User: The target is the bacterial Killer protein: MIKSFKHKGLRKFFETGSVSGIQPGHKQKLRIRLIALDTATCIEDMNTPGWRLHSLKGDRQGLWAIDVNRNWRIVFEFKDGNAYIVDYEDYH

The starting binder is this nanobody: QLQLVETGGGLVKPGGSLRLSCVVSGFSVDSYFMAWVRQAPGKELEWVSSIYASPGRTYYEDSVKGRFTISTDNAKNTLYLQMSSLKPEDTAVYYCARLNLNSPGGTFDHWGQGTQVTVSS

Co-folded model of the target and the binder:
Amino acid sequence: MIKSFKHKGLRKFFETGSVSGIQPGHKQKLRIRLIALDTATCIEDMNTPGWRLHSLKGDRQGLWAIDVNRNWRIVFEFKDGNAYIVDYEDYH
Amino acid sequence: QLQLVETGGGLVKPGGSLRLSCVVSGFSVDSYFMAWVRQAPGKELEWVSSIYASPGRTYYEDSVKGRFTISTDNAKNTLYLQMSSLKPEDTAVYYCARLNLNSPGGTFDHWGQGTQVTVSS
């Protein structure tokens, strides 16, 4: 279950459907990924082919990432069936 | 062997109501993430609503929140969409679909044939 967001525009999109704080062309991909994250009970539930689930390193150790596309990703902490500090970023 | 069959579409006036049904065979509706997706004439497919019956979470596209209700009846293995306060903008073919997060890209892997909903004066 998603418990908190870091990205305010992504939170507004998840809660209200407003695209004003996200890339509008990503709305369908973000919706599916956020719904999957909200329903996940373990991290392996996020290991959908093509999403490239992986843990981050260095200053971001303890976080997970999945792809939205070649340039954008969702980043989150996952603990005890819950997702925290869910973020959405351009990383290329 | 897997079948999803939508029924309940039709012509309705603005402000009216319809209930769509999707009878599922070959798998349990409670075991998968189920969705309603619609396509208006000349437009792309639009996700409408989803349900994950265990633990019973529902999700709605913003324009249908408060007007549409998704539900399941496990005894009948059936997915429903109760639509109320219908608007001309709701005119579309409505599809029942199953999401498979184990497929590449997290895609809908099985679809019904669709049922036409027309909202017009």

Model: Every structure and binding outcome discussed here comes from prediction, and none has been measured.

User: The binder's L101, in CDR3, rests against the target's A36 and W51, and its backbone hydrogen-bonds to T48. Is L101T a gain or a loss for binding, in your view?

Model: Seemingly a loss, by prediction. The candidate has no reliably modelled position on the target. Threonine is probably too short and polar to replace leucine against those hydrophobic residues.

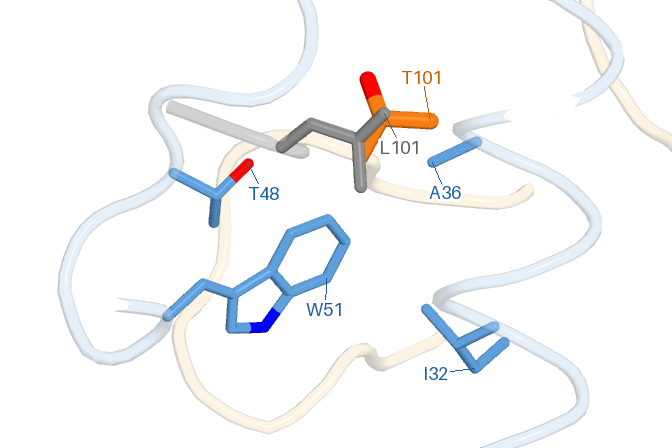
L101T beside the target's I32, A36, T48 and W51, with the old side chain gray, the new one orange and target residues blue. Only one of the repeated predictions is pictured each time, with dashes for its possible hydrogen bonds; the text counts only contacts that most of the models share.

User: The binder's V29, in CDR1, makes no steady target contact. How would V29L change the interaction?

Model: It would be expected to weaken it. No convincing bound arrangement emerges. Contacts don't explain this, though a larger side chain might disturb the loop's shape.

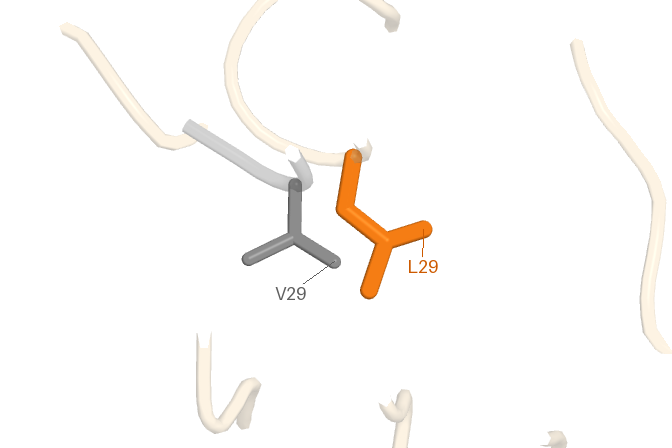
V29L, with no target residue near enough to be drawn.

User: In CDR3, P104 lies against the target's P49. Does P104D push affinity up or down?

Model: Down, the prediction says, and the binder's placement becomes uncertain. A negative charge may be a poor neighbor for that nonpolar proline ring.

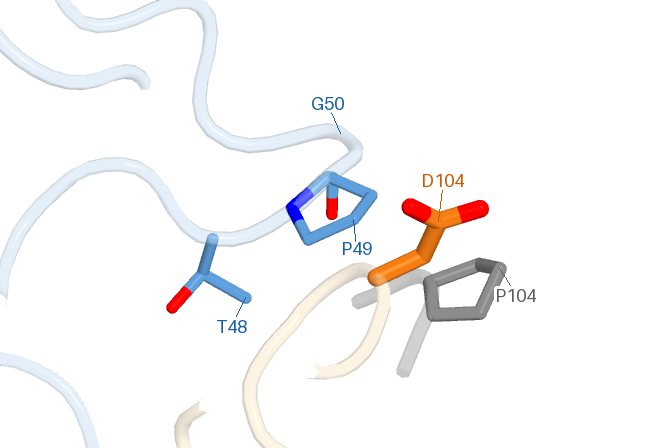
P104D laid onto the earlier design's pose, with the target's T48, P49 and G50.

User: Back at the binder's L101, which contacts the target's A36, W51 and T48, what happens to binding if we go with L101H?

Model: Predicted binding gets weaker, with no dependable docking. Histidine's flat, polar ring probably fits this greasy patch less well than leucine does.

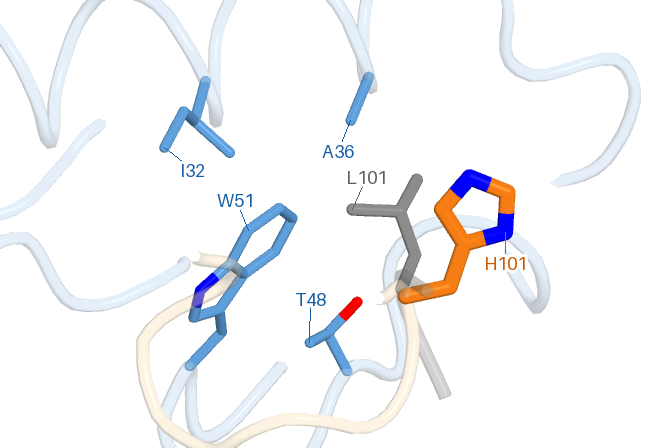
L101H with the target's I32, A36, T48 and W51.

User: F108, in CDR3, only grazes the target's I32. Which word fits the F108L candidate's binding, stronger or weaker?

Model: Weaker, as modelled, so the starting design remains the running best. The complex is no longer predicted with confidence. With so little direct contact to lose, the aromatic ring may matter as a support for CDR3.

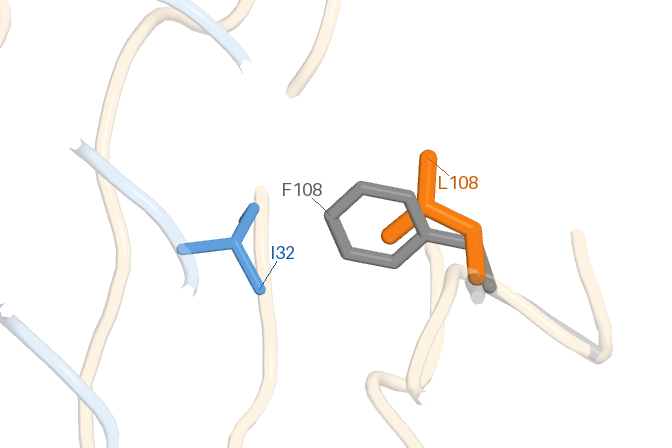
F108L laid onto the earlier design's pose, with the target's I32.

User: F33, in CDR1, presses against the target's I35 and T39. Would you call F33I a gain or a loss?

Model: A large predicted gain, and this candidate becomes the running best. Isoleucine keeps the contact with I35 and gives up T39. A compact hydrophobic side chain may let the binder settle more comfortably against this target helix.

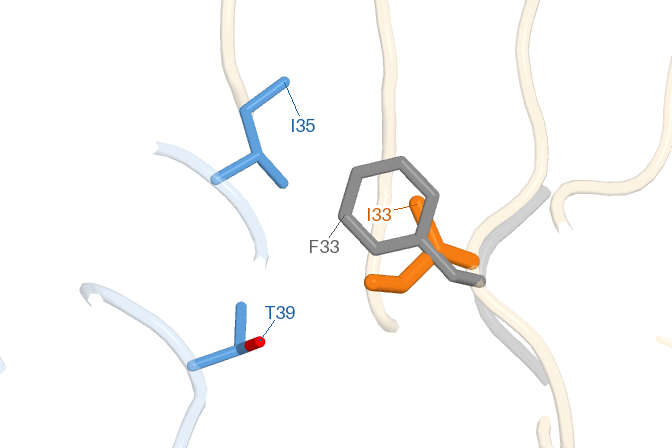
F33I with the target's I35 and T39.

User: Y52, in CDR2, leans on the target's T39. How would adding Y52K change the interaction?

Model: It would strengthen it, according to the prediction, so Y52K joins F33I in the running best. Lysine also lies against T39, so the contacts offer no clear explanation. Its flexible chain may simply fit more easily than a ring.

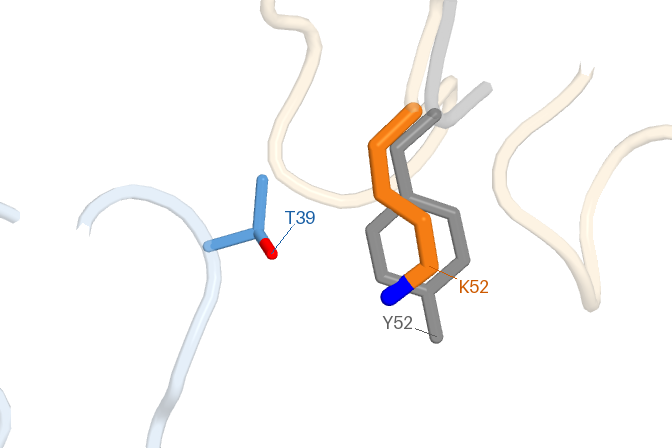
Y52K with the target's T39.

User: G106, in CDR3, brushes the target's I32, T48 and W51. In your opinion, does G106H move affinity up or down?

Model: Sharply down in the prediction. Histidine hydrogen-bonds to the target's R33, W51 and P49 backbone, and sits against T48 and W51. However, the binder's neighboring G105 loses its backbone hydrogen bonds to P49 and W51. Making room for a side chain seems to displace the loop, costing more than the new contacts return.

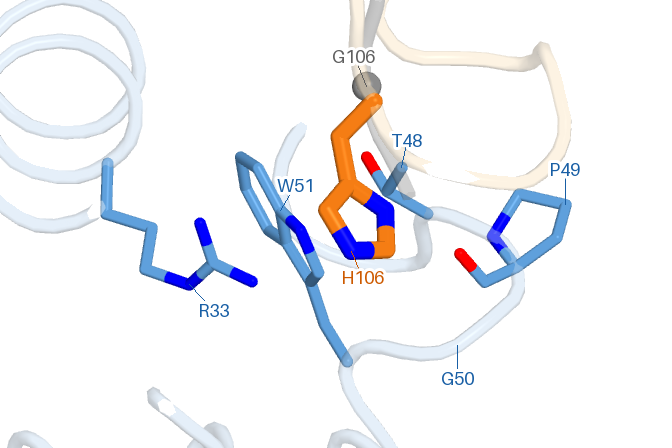
G106H with the target's R33, T48, P49, G50 and W51.

User: The binder's I33 contacts the target's I35. What happens to binding with I33L?

Model: It is predicted to get weaker. Leucine still reaches I35, so the contacts alone don't account for it. The two side chains are isomers, which suggests that shape matters here, with isoleucine branching closer to the backbone.

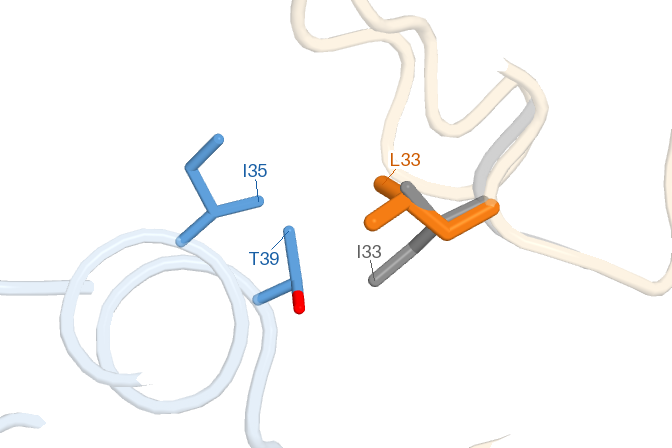
I33L with the target's I35 and T39.

User: N102, in CDR3, has only a glancing contact with the target's P49. Pick the word for N102T: stronger or weaker?

Model: Neither; predicted binding is about equal, and the running best keeps N102. Threonine skims P49 just as lightly, so this position probably contributes little with either small polar residue.

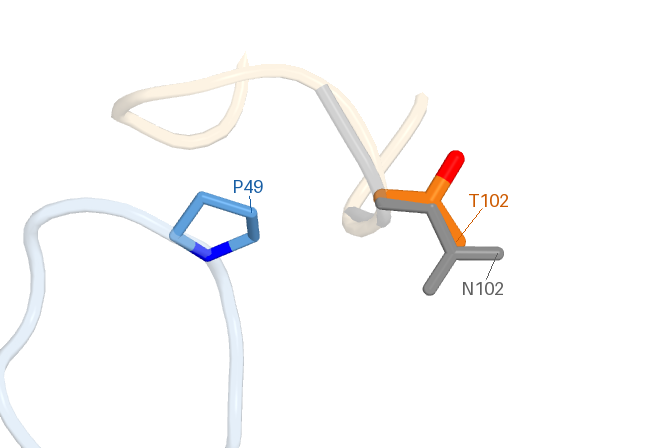
N102T with the target's P49.

User: The binder's L101 still packs against the target's A36 and W51 and hydrogen-bonds to T48. Is L101V a gain or a loss?

Model: Seemingly a heavy loss, as computed. Valine retains the backbone hydrogen bond to T48 but loses the packing against A36 and W51. Being hydrophobic is apparently not enough without leucine's reach.

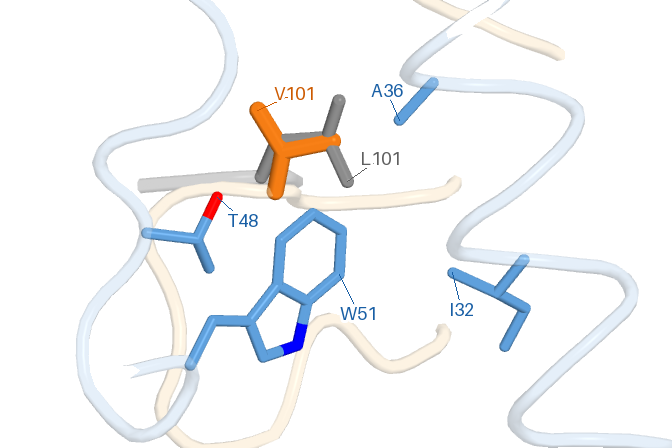
L101V with the target's I32, A36, T48 and W51.

User: How would L101Q, replacing that same leucine against the target's A36 and W51, change the interaction?

Model: It would be expected to weaken it greatly. The candidate finds no trustworthy binding position. Glutamine has the length, but its polar amide is likely costly to bury. Together, the mutations here suggest that both shape and nonpolar character count.

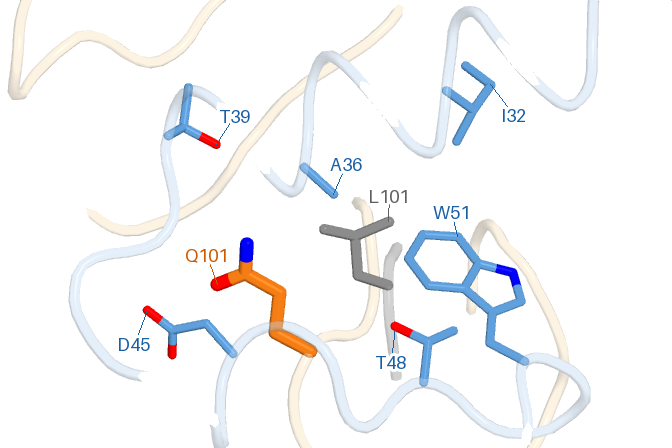
L101Q with the target's I32, A36, T39, D45, T48 and W51.

User: P55, in CDR2, has no consistent contact with the target. Does P55L push affinity up or down?

Model: Up, by prediction, and the mutation is carried into the running best. Leucine now rests on the target's T39. It probably adds nonpolar contact there, though removing proline could also relax the loop.

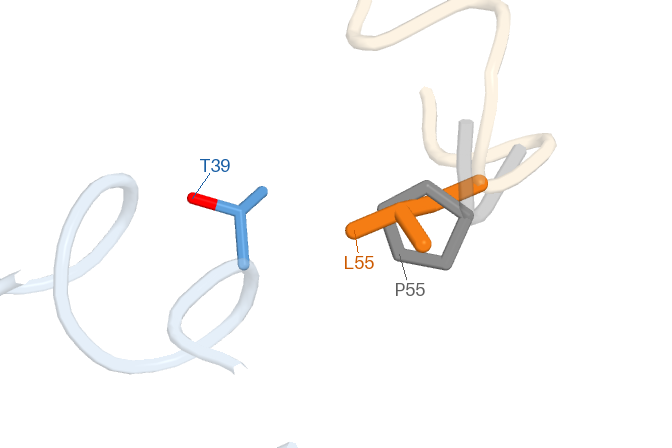
P55L with the target's T39.

User: Y59, in CDR2, nestles against the target's F14, I35, D38 and T39 and hydrogen-bonds to D38. What happens if we go with Y59K?

Model: Modelled binding gets much weaker. Lysine keeps only the contact with F14, and other contacts shift. The binder's L55 moves from the target's T39 to T41, and the binder's K65 loses its hydrogen bond to the target's E15 backbone. The binder's D62 and F108 pick up the target's E15 and I32, respectively. A positive charge might look attractive near D38, but it apparently cannot replace tyrosine's broad ring and hydroxyl.

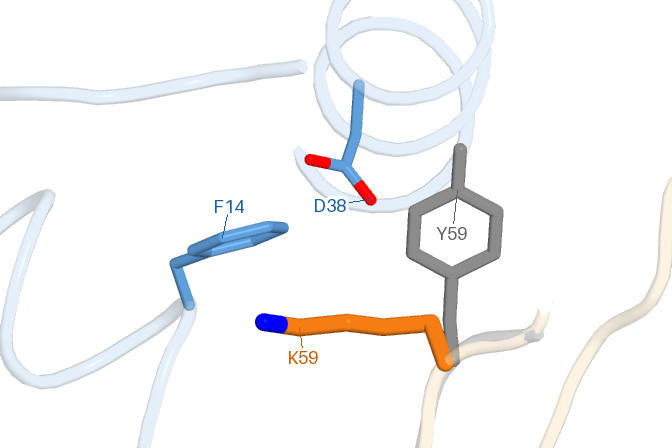
Y59K with the target's F14 and D38, the old binder laid onto the new pose.

User: In the running best, P104 only just meets the target's P49. Is binding with P104H stronger or weaker?

Model: Neither; it is computed to be about equal, so P104 stays. Histidine lies more fully against P49, to no evident benefit. Proline seems replaceable here, and the earlier trouble with aspartate may reflect its charge, although that was in a different background.

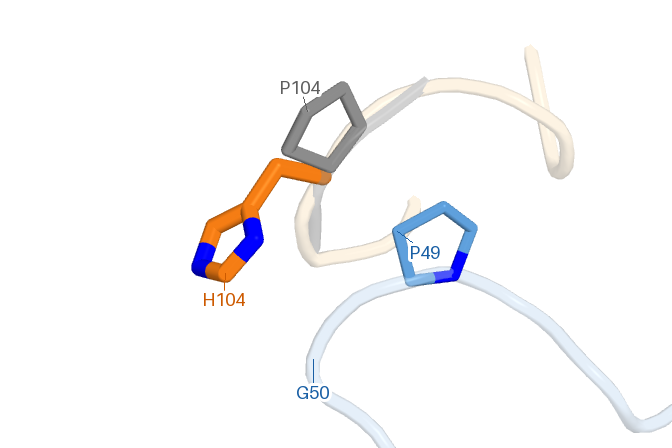
P104H with the target's P49 and G50.

User: Returning to the binder's I33, against the target's I35, do you see I33T as a gain or a loss?

Model: A predicted loss. Threonine makes only faint contact with the target's I35 and T39. It branches like isoleucine but is smaller and more polar, so it probably supplies too little hydrophobic surface.

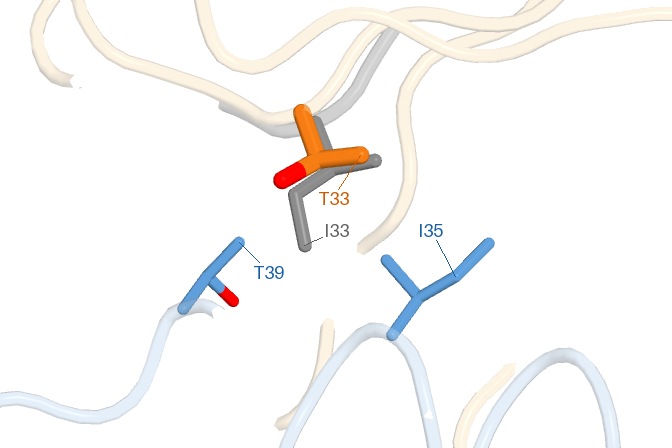
I33T with the target's I35 and T39.

User: The binder's F108 has no stable target contact in the running best. How would F108Y change the interaction?

Model: It is predicted to strengthen it, making this candidate the running best. Tyrosine merely brushes the target's I32, which hardly explains the gain. Given the result with leucine, an aromatic ring may brace CDR3, with the hydroxyl perhaps adding support.

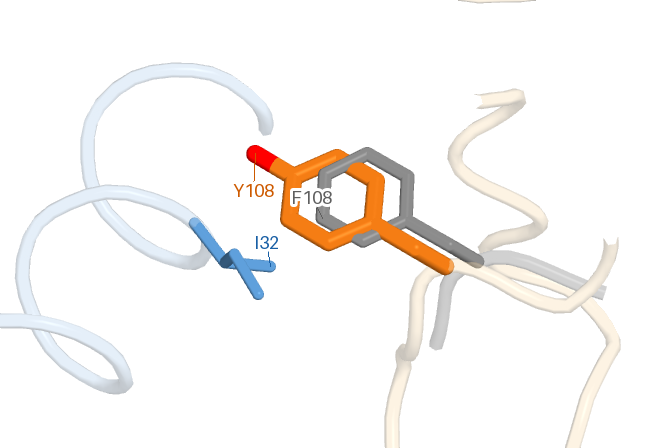
F108Y with the target's I32.

User: R57, in CDR2, lies against the target's M1 and hydrogen-bonds to the backbone of its D38. Does R57Y send affinity up or down?

Model: Neither direction, the prediction suggests, so R57 stays. Tyrosine keeps the M1 contact, loses the hydrogen bond and adds packing against the target's T39. Those changes may roughly cancel.

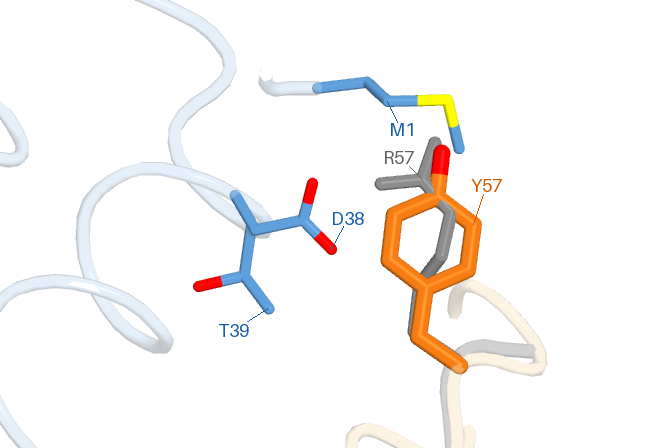
R57Y with the target's M1, D38 and T39.

User: Which design is best overall?

Model: The one carrying F33I, Y52K, P55L and F108Y. It is predicted to bind far better than the start, with a confidently modelled interface.

Its sequence is: QLQLVETGGGLVKPGGSLRLSCVVSGFSVDSYIMAWVRQAPGKELEWVSSIKASLGRTYYEDSVKGRFTISTDNAKNTLYLQMSSLKPEDTAVYYCARLNLNSPGGTYDHWGQGTQVTVSS

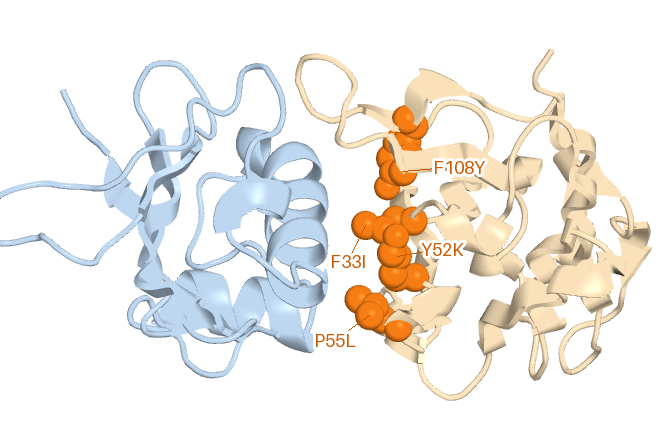
The whole final complex, with the target pale blue, the binder pale orange and the side chains that differ from the start as orange spheres.

User: What does this target want from a binder?

Model: The predictions favor well-fitted, largely hydrophobic packing along the target's helical stretch from R31 to T39. Two binder residues appear to anchor it: tyrosine at 59, which spans the target's F14, I35, D38 and T39 and hydrogen-bonds to D38, and leucine at 101, which reaches A36 and W51. The binder's G105 adds backbone hydrogen bonds to the target's P49 and W51, and glycine at 106 seems to leave room for them.

Around that core, they favor isoleucine at 33 against the target's I35, lysine at 52 and leucine at 55 against its T39, and tyrosine at 108, probably for an indirect reason. The binder's W47, D62, K65 and L99 also contact the target, but no candidate tests them. Binder positions 57, 102 and 104 each tolerate an alternative without benefit.

In the binder, the predictions argue against shorter or polar residues at 101, lysine at 59, histidine's bulk at 106, aspartate at 104, and leucine at 29 or 108. At 33, phenylalanine, leucine and threonine all fall short of isoleucine. New contacts appear to be a poor trade when they displace the backbone hydrogen bonds that CDR3 already makes.